The starting design is a nanobody that sits against a bacterial DUF59 domain-containing protein, touching it with all three CDR loops.

Target: MATKEEIMEALKNVYDPEIMINIVDLGLVYDVEVDEENKTVTVKYSLTAPGCPLSHIIDAEIQKYAAQVEGIEHVETELVWEPMWNPSMMSDEAKLTLGYDV

Starting nanobody: QVQLVESGGGLVQAGGSLRLSCAASGRTDGILVMGWYRQAPGKQRELVAAIDVFGWTGYGDFVKGRFTISRGNAKNTVYLQMNSLSVEDTAVYYCAAPKRAKSWETEFRIEEMAYWGQGTQVTVSS

Predicted complex (target, then binder):
């Protein structure tokens, strides 16, 4: 059975190609909902800034890696802008990588 | 430390366009913001445009959509595309970056800039 935790772990393979930090550590994955009956996962996510020219790449990578989790047949993605992403949403590891204090 | 080198300045006719480049070298990891500031003779240095690593931008009020800052593929390079230039845009244009961040907030204020290029002259003739 696919779990939220398994989906989140798979999504650590998805990187923002300009920042080179995965979207989970960047705090861009806002929600993961697994529908076990329909073998469907819905991933609600955001981007660091509006107008990112690479958004379609990130969306495609989310679908690719979430679909590799055993028990998932369908992946739905939802790009949202509320709440607006900010750097405080990053993990401590991502903040340290970028040179922030934690 | 960090060295910033500007290029692309010169003489241009009013209404024309010019593209400035800034390349950062040295210890550039942890530089989260790069920007352009200008200083006309007898005037204070002022923000033209800045961009952070996340894609957020800030512009001086006088820009009014005429200029665009962007990052190059190498991440250590920023460009300033200047369109619809007027005589009032005549100034020395400086590339700048702050010290490495100590907090998660991104700063575009001139007071936060620690590294400065030598500047490139932009002269707009009527």
């Amino acid at each position: 059975m696919a779990t939220k935790e398994e989906i989140m772990e798979a999504l650590k393979n998805v990187y923002d190609p300009e920042i080179m930090i995965n979207i989970v550590d960047l705090g861009l994955v806002y929600d993961v909902e697994v529908d076990e009956e329909n073998k469907t996962v819905t991933v609600k996510y955001s981007l660091t800034a509006p107008g990112c020219p690479l958004s379609h790449i990130i969306d495609a990578e989310i679908q690719k890696y979430a679909a590799q989790v055993e028990g998932i047949e369908h992946v739905e993605t939802e790009l949202v802008w509320e709440p607006m992403w900010n750097p405080s949403m990053m993990s401590d590891e991502a903040k340290l990588t970028l040179g922030y204090d934690v | 430390q960090v060295q910033l080198v500007e290029s692309g300045g010169g003489l241009v006719q009013a209404g024309g366009s010019l593209r400035l480049s800034c390349a950062a070298s040295g210890r550039t990891d942890g530089i989260l913001v790069m920007g352009w500031y200008r200083q006309a003779p007898g005037k204070q240095r002022e923000l033209v445009a800045a961009i952070d690593v996340f894609g957020w931008t800030g512009y001086g009020d006088f820009v009014k959509g005429r200029f665009t800052i962007s990052r190059g593929n190498a991440k250590n390079t920023v460009y300033l595309q200047m369109n619809s230039l007027s005589v009032e845009d005549t100034a020395v244009y400086y590339c700048a970056a702050p010290k490495r961040a100590k907090s998660w907030e991104t700063e575009f204020r001139i007071e936060e800039m620690a590294y400065w290029g030598q500047g490139t002259q932009v002269t707009v003739s009527s």

The structures and binding effects here are all model predictions, and experiments might show something different. Numbering runs sequentially along each chain, without an antibody scheme.

In CDR2, Phe54 nestles among the target's Ile19, Thr48, Trp85, Pro87, Met90 and Leu98. Binder Trp56 lies against target Ala49, Pro50 and Met84, and both binder residues hydrogen-bond with Thr48. Target Tyr100 meets Leu32 from CDR1 and Ala101 and Trp104 from CDR3.

The first mutant is V53I/G58K. Binder Val53 grazes target Ile19, while Gly58 has no lasting contact. The result is a large predicted gain, and this becomes the running best. Ile53 now rests on Ile19, and Lys58 finds no partner. Hydrogen bonds also appear between the backbones of binder Lys102 and target Asp101, and from binder Glu107 to target Tyr100. Isoleucine's extra carbon may fill a hydrophobic gap, though either mutation could be responsible.

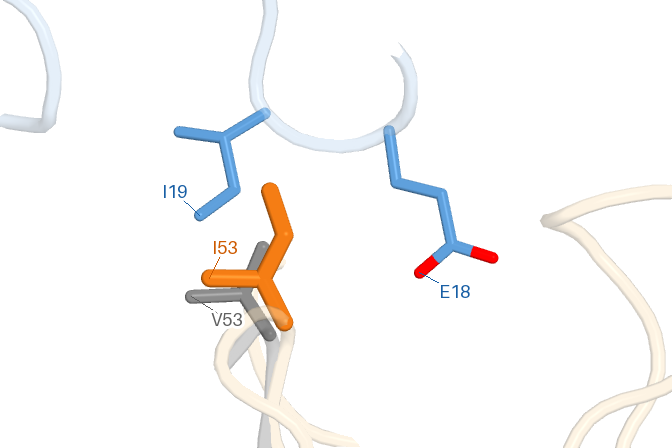
V53I beside target Glu18 and Ile19, with the old side chain gray, the new one orange and target residues blue. Dashes in these pictures mark polar contacts in a single prediction; the description keeps to bonds found in a majority of the models.

F54Y/K102L changes the binder ring in the hydrophobic patch around target Trp85, along with the lysine touching target Asp101. It comes out far behind in the prediction. No reliable pose emerges, perhaps because tyrosine's hydroxyl is hard to bury there.

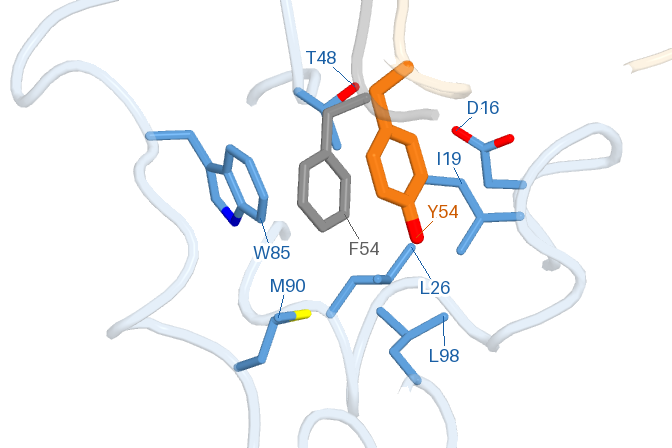
F54Y laid onto the earlier pose, near target Ile19, Trp85 and Met90.

F54H/R100Q pairs another ring at that spot with a change to binder Arg100, which only brushes target Gly99. The predicted loss is large, and the nanobody cannot be placed with confidence. Histidine is smaller and more polar than phenylalanine, so it may suit the greasy surroundings poorly.

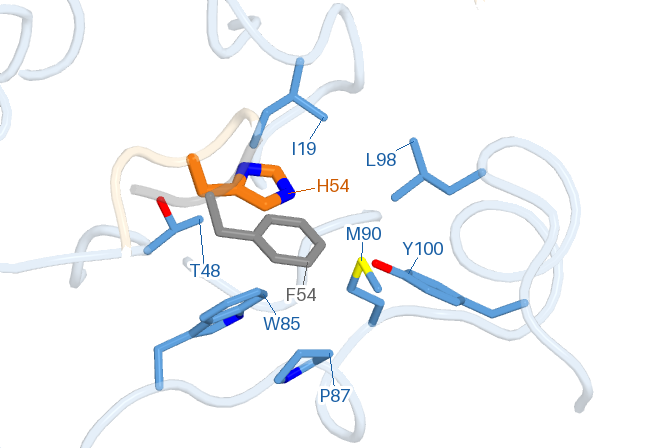
F54H overlaid on the earlier pose, among target Ile19, Trp85, Pro87 and Leu98.

With F54R/K102L, the residues facing the hydrophobic patch and target Asp101 become arginine and leucine. This mutant falls well behind in the prediction, with no dependable pose. Burying a charge among nonpolar side chains is a plausible cost.

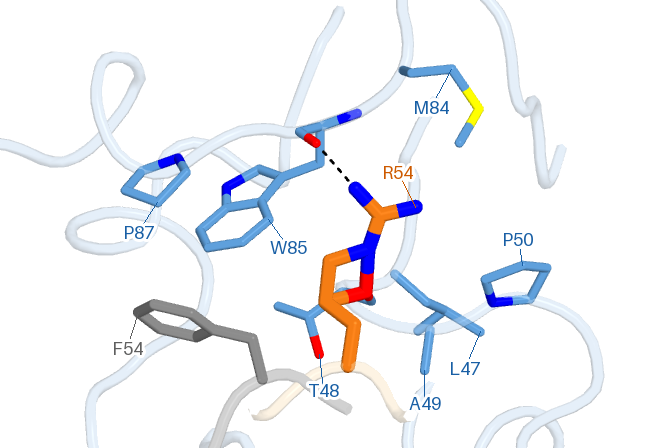
F54R with target Thr48, Pro50, Met84 and Trp85.

F54I/K102D puts isoleucine and aspartate at the same two contact points. A large predicted loss follows, and the pose is uncertain. Isoleucine is hydrophobic but may not substitute for a flat ring, and the new aspartate could repel target Asp101.

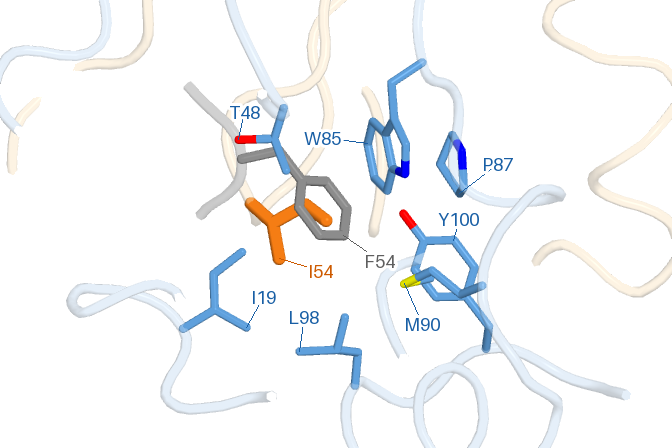
F54I amid target Ile19, Trp85, Met90 and Leu98.

K58G/E107A restores glycine at a position without steady contact and replaces the glutamate bonded to target Tyr100. The prediction puts it far behind the running best. Neither new residue engages the target. Losing the hydrogen bond is a likely cause, although Lys58 may have been helping indirectly.

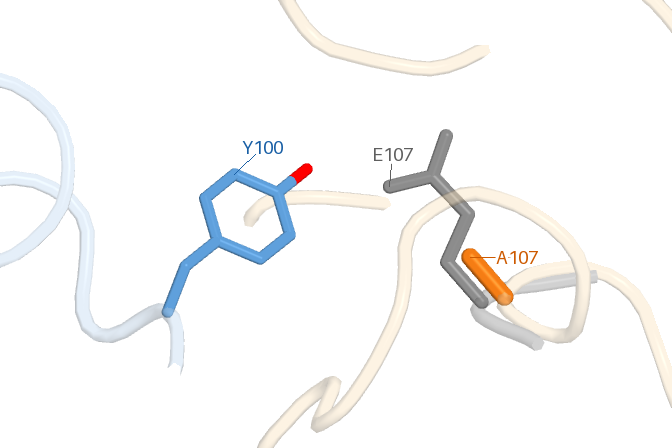
E107A and target Tyr100.

In R100Q/K102Q, glutamines replace the arginine skimming target Gly99 and the lysine lying against target Asp101. This brings a large predicted loss. Neither glutamine holds a contact, binder Leu32 parts from target Leu98, and binder Phe54 and Glu107 lose their grip on target Tyr100. The positive charges may help hold the target's acidic tail in place.

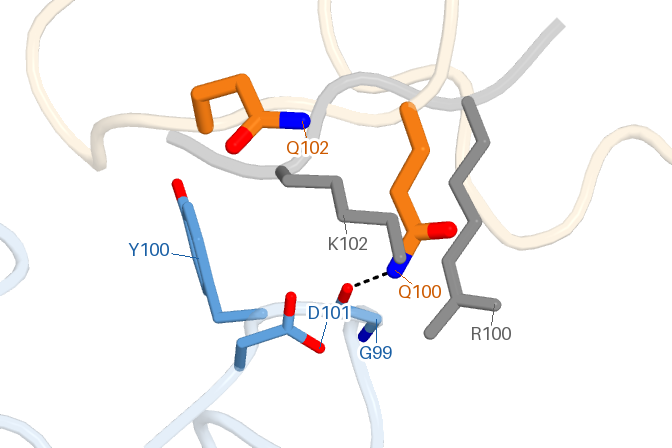
R100Q and K102Q alongside target Gly99, Tyr100 and Asp101.

L32F/R100Y introduces two rings, where binder Leu32 leans on target Leu98 and Tyr100 and binder Arg100 grazes target Gly99. It lands far behind in the prediction. Crowding is possible, but there is no trustworthy pose to show it.

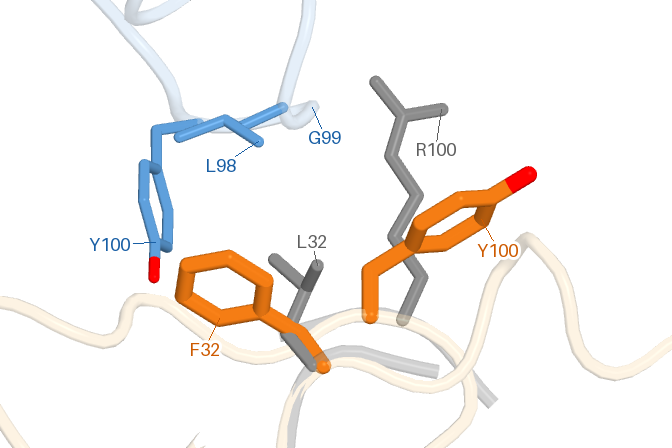
L32F and R100Y laid onto the earlier pose, by target Leu98, Gly99 and Tyr100.

Next comes W104Y/E107Q. Binder Trp104 spans target Pro87, Ser88, Lys95 and Tyr100, and binder Glu107 bonds to that same tyrosine. The pair produces a large predicted loss. Tyr104 keeps most of the contacts but no longer reaches Lys95, while Gln107 retains the hydrogen bond. A smaller ring and an uncharged bonding partner may make weaker versions of similar interactions.

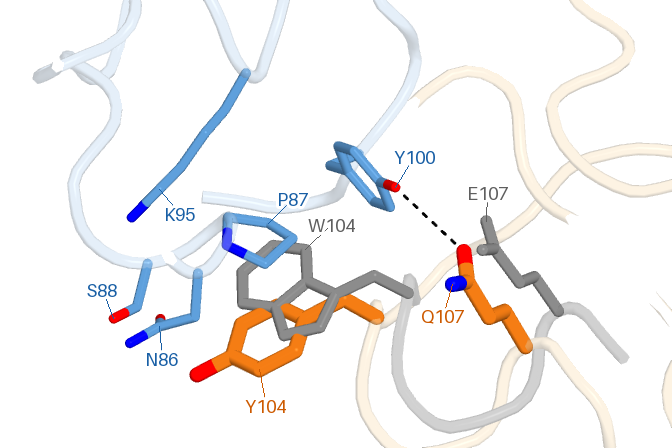
W104Y and E107Q with target Pro87, Ser88, Lys95 and Tyr100.

G30R/E107Q alters a CDR1 glycine that has no stable contact, plus the glutamate partnering target Tyr100. In the prediction it comes out a long way behind. Gln107 now only brushes the tyrosine, and binder Trp104 trades target Ser88 for Asn86. This again suggests that glutamate's charge is useful, though the bulky new arginine could also be at fault.

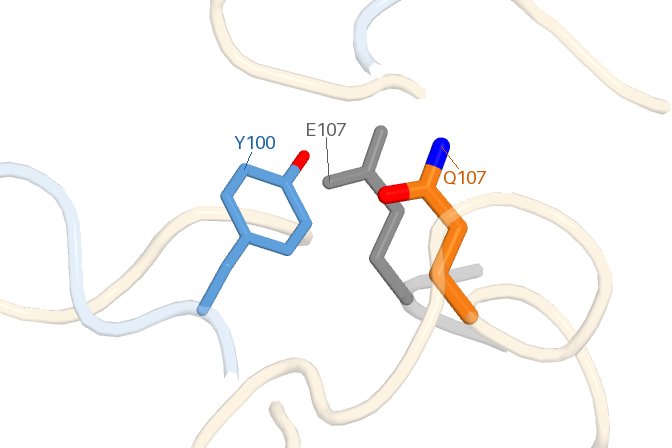
E107Q next to target Tyr100.

F54Y/S103N adds a hydroxyl to the ring in the hydrophobic patch and changes binder Ser103, which lightly touches target Tyr100. The outcome is a large predicted loss, without a credible pose. Every replacement of Phe54 so far has gone this way. That points to a close fit for phenylalanine, although each came with a second mutation.

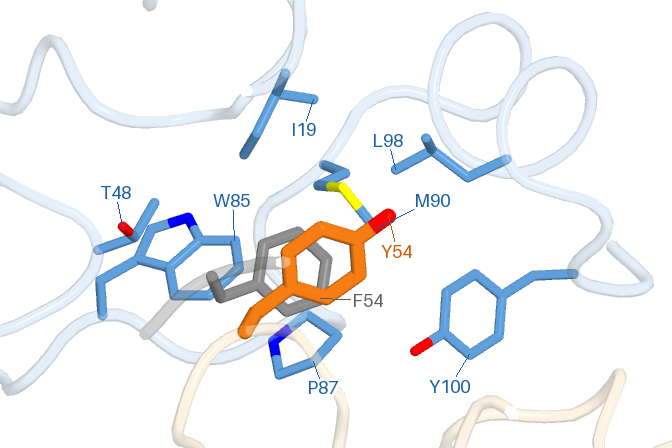
F54Y surrounded by target Ile19, Thr48, Trp85 and Met90.

I31L/S103D changes an isoleucine with no regular target contact and the serine at the edge of target Tyr100. It comes out ahead in the prediction, and both mutations join the running best. The new residues touch no more than the old ones did. Binder Arg100, however, now forms a salt bridge with target Asp101 and hydrogen-bonds to the backbones of target Leu96 and Tyr100. Binder Lys102 lets go of Asp101, and binder Phe54 loses its backbone bond to target Thr48. The benefit seems indirect, perhaps through a rearrangement of CDR3.

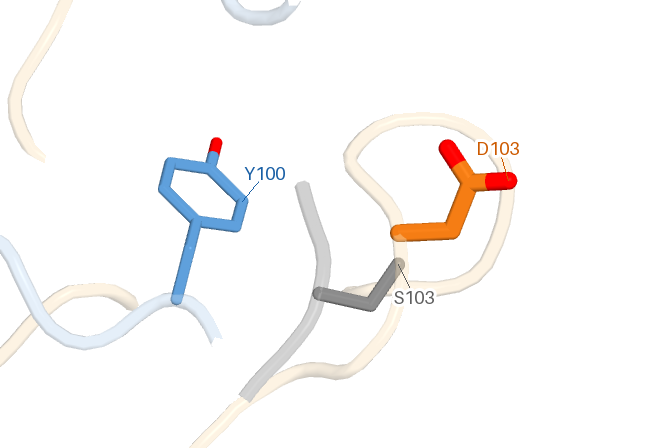
S103D beside target Tyr100.

G30T/R100M replaces that newly engaged arginine and a glycine that now skims target Thr97, Leu98 and Gly99. The prediction is about level, so the running best stays. Thr30 makes no lasting contact, while Met100 lies against target Tyr100 and Asp101. Its packing may make up for the lost polar bonds, which suggests the salt bridge is dispensable.

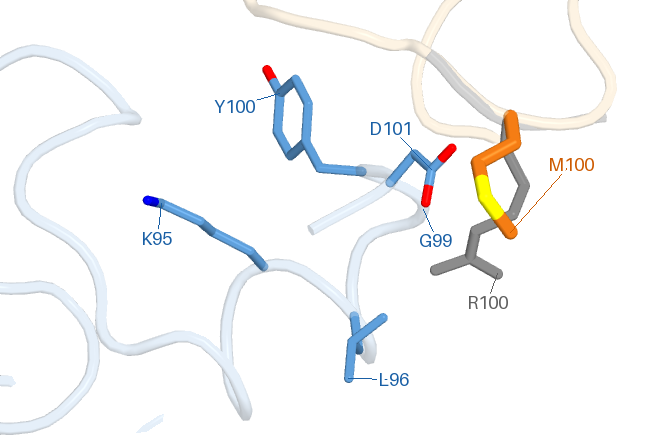
R100M near target Leu96, Gly99, Tyr100 and Asp101.

A101I/D103E lengthens two CDR3 side chains. Binder Ala101 rests on target Tyr100 and shares backbone hydrogen bonds with target Gly99 and Asp101, while binder Asp103 just reaches the tyrosine. A predicted gain makes this the running best. Ile101 keeps alanine's contacts, Glu103 has no steady partner, and binder Leu32 picks up target Gly99. Isoleucine may cover more of the tyrosine ring or favor an extended backbone, but its effect cannot be separated from Glu103's.

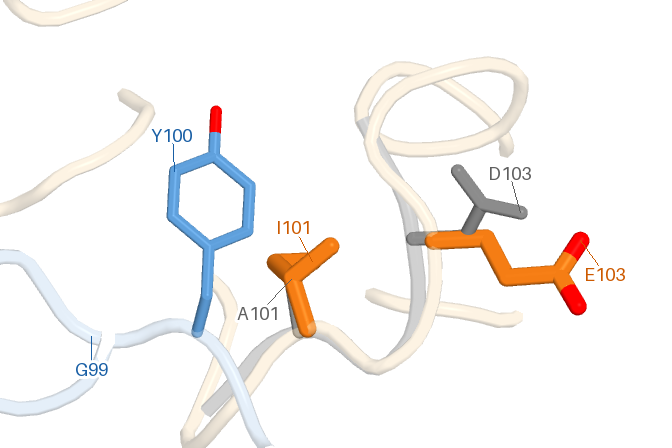
A101I and D103E with target Gly99 and Tyr100.

I101V/W104Y trims that isoleucine on target Tyr100 and the tryptophan now covering target Asn86, Pro87 and Tyr100. The mutant ends up far behind in the prediction. The nanobody shifts, with Val101 losing the backbone bonds and only grazing Tyr100, and Tyr104 resting on target Ser88 alone. Binder Trp56 slides from target Asn86 and Pro87 to Ala49 and Pro50. Since even alanine supported those backbone bonds, the smaller ring at 104 is the likelier cause.

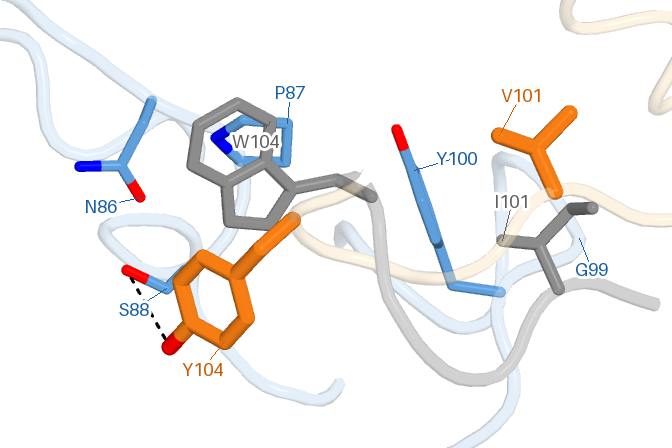
W104Y and I101V near target Pro87, Ser88, Gly99 and Tyr100.

W56L/I101Y swaps the tryptophan that bonds to the backbone of target Thr48 and lies along target Trp85, Asn86 and Pro87, together with the isoleucine on target Tyr100. It gives a large predicted loss and no convincing pose. Leucine's side chain cannot donate a hydrogen bond as tryptophan's can, and a tyrosine at binder position 101 may be too bulky.

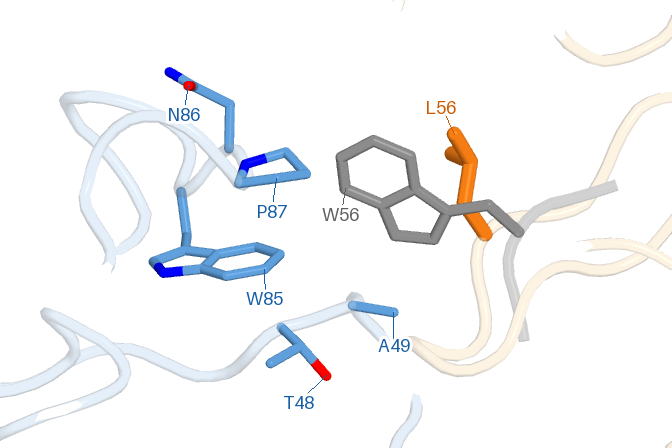
W56L with target Thr48, Trp85, Asn86 and Pro87.

The overall best design carries I31L/V53I/G58K/A101I/S103E. It comes out far ahead of the start in the prediction, with a confidently modelled interface that also includes a salt bridge from framework Lys75 to target Glu18.

Final nanobody: QVQLVESGGGLVQAGGSLRLSCAASGRTDGLLVMGWYRQAPGKQRELVAAIDIFGWTKYGDFVKGRFTISRGNAKNTVYLQMNSLSVEDTAVYYCAAPKRIKEWETEFRIEEMAYWGQGTQVTVSS

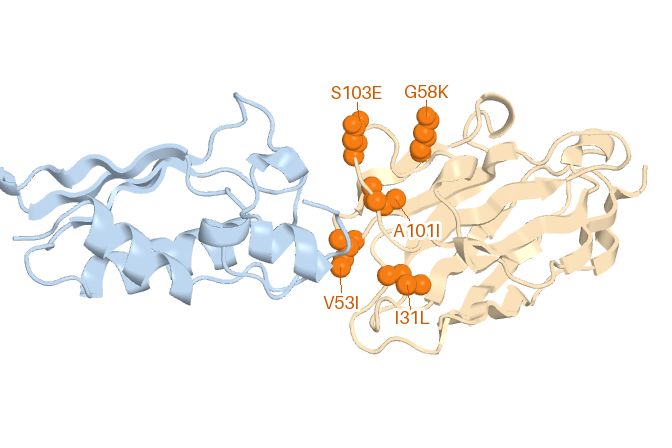
The whole final complex, with the target pale blue, the binder pale orange and side chains that differ from the start as orange spheres.

The predictions favor a binder that holds two neighboring parts of this target. For the hydrophobic patch around target Ile19, Trp85, Pro87 and Met90, they favor phenylalanine at binder position 54, flanked by isoleucine at 53 and a hydrogen-bonding tryptophan at 56. For the target's tail, from Leu98 to Asp101, they favor a binder with leucine at 32, tryptophan at 104, glutamate at 107, and a nonpolar residue such as isoleucine at 101 whose backbone pairs with the target's. Binder position 100 appears to accept either arginine or methionine, and an acidic residue at 103 accompanies gains while making little contact.

Because the mutations came in pairs, these single-position preferences are inferences. Within that limit, the predictions argue against polar, charged or branched replacements for binder Phe54, against shrinking either interface tryptophan, and against removing the charge from Glu107.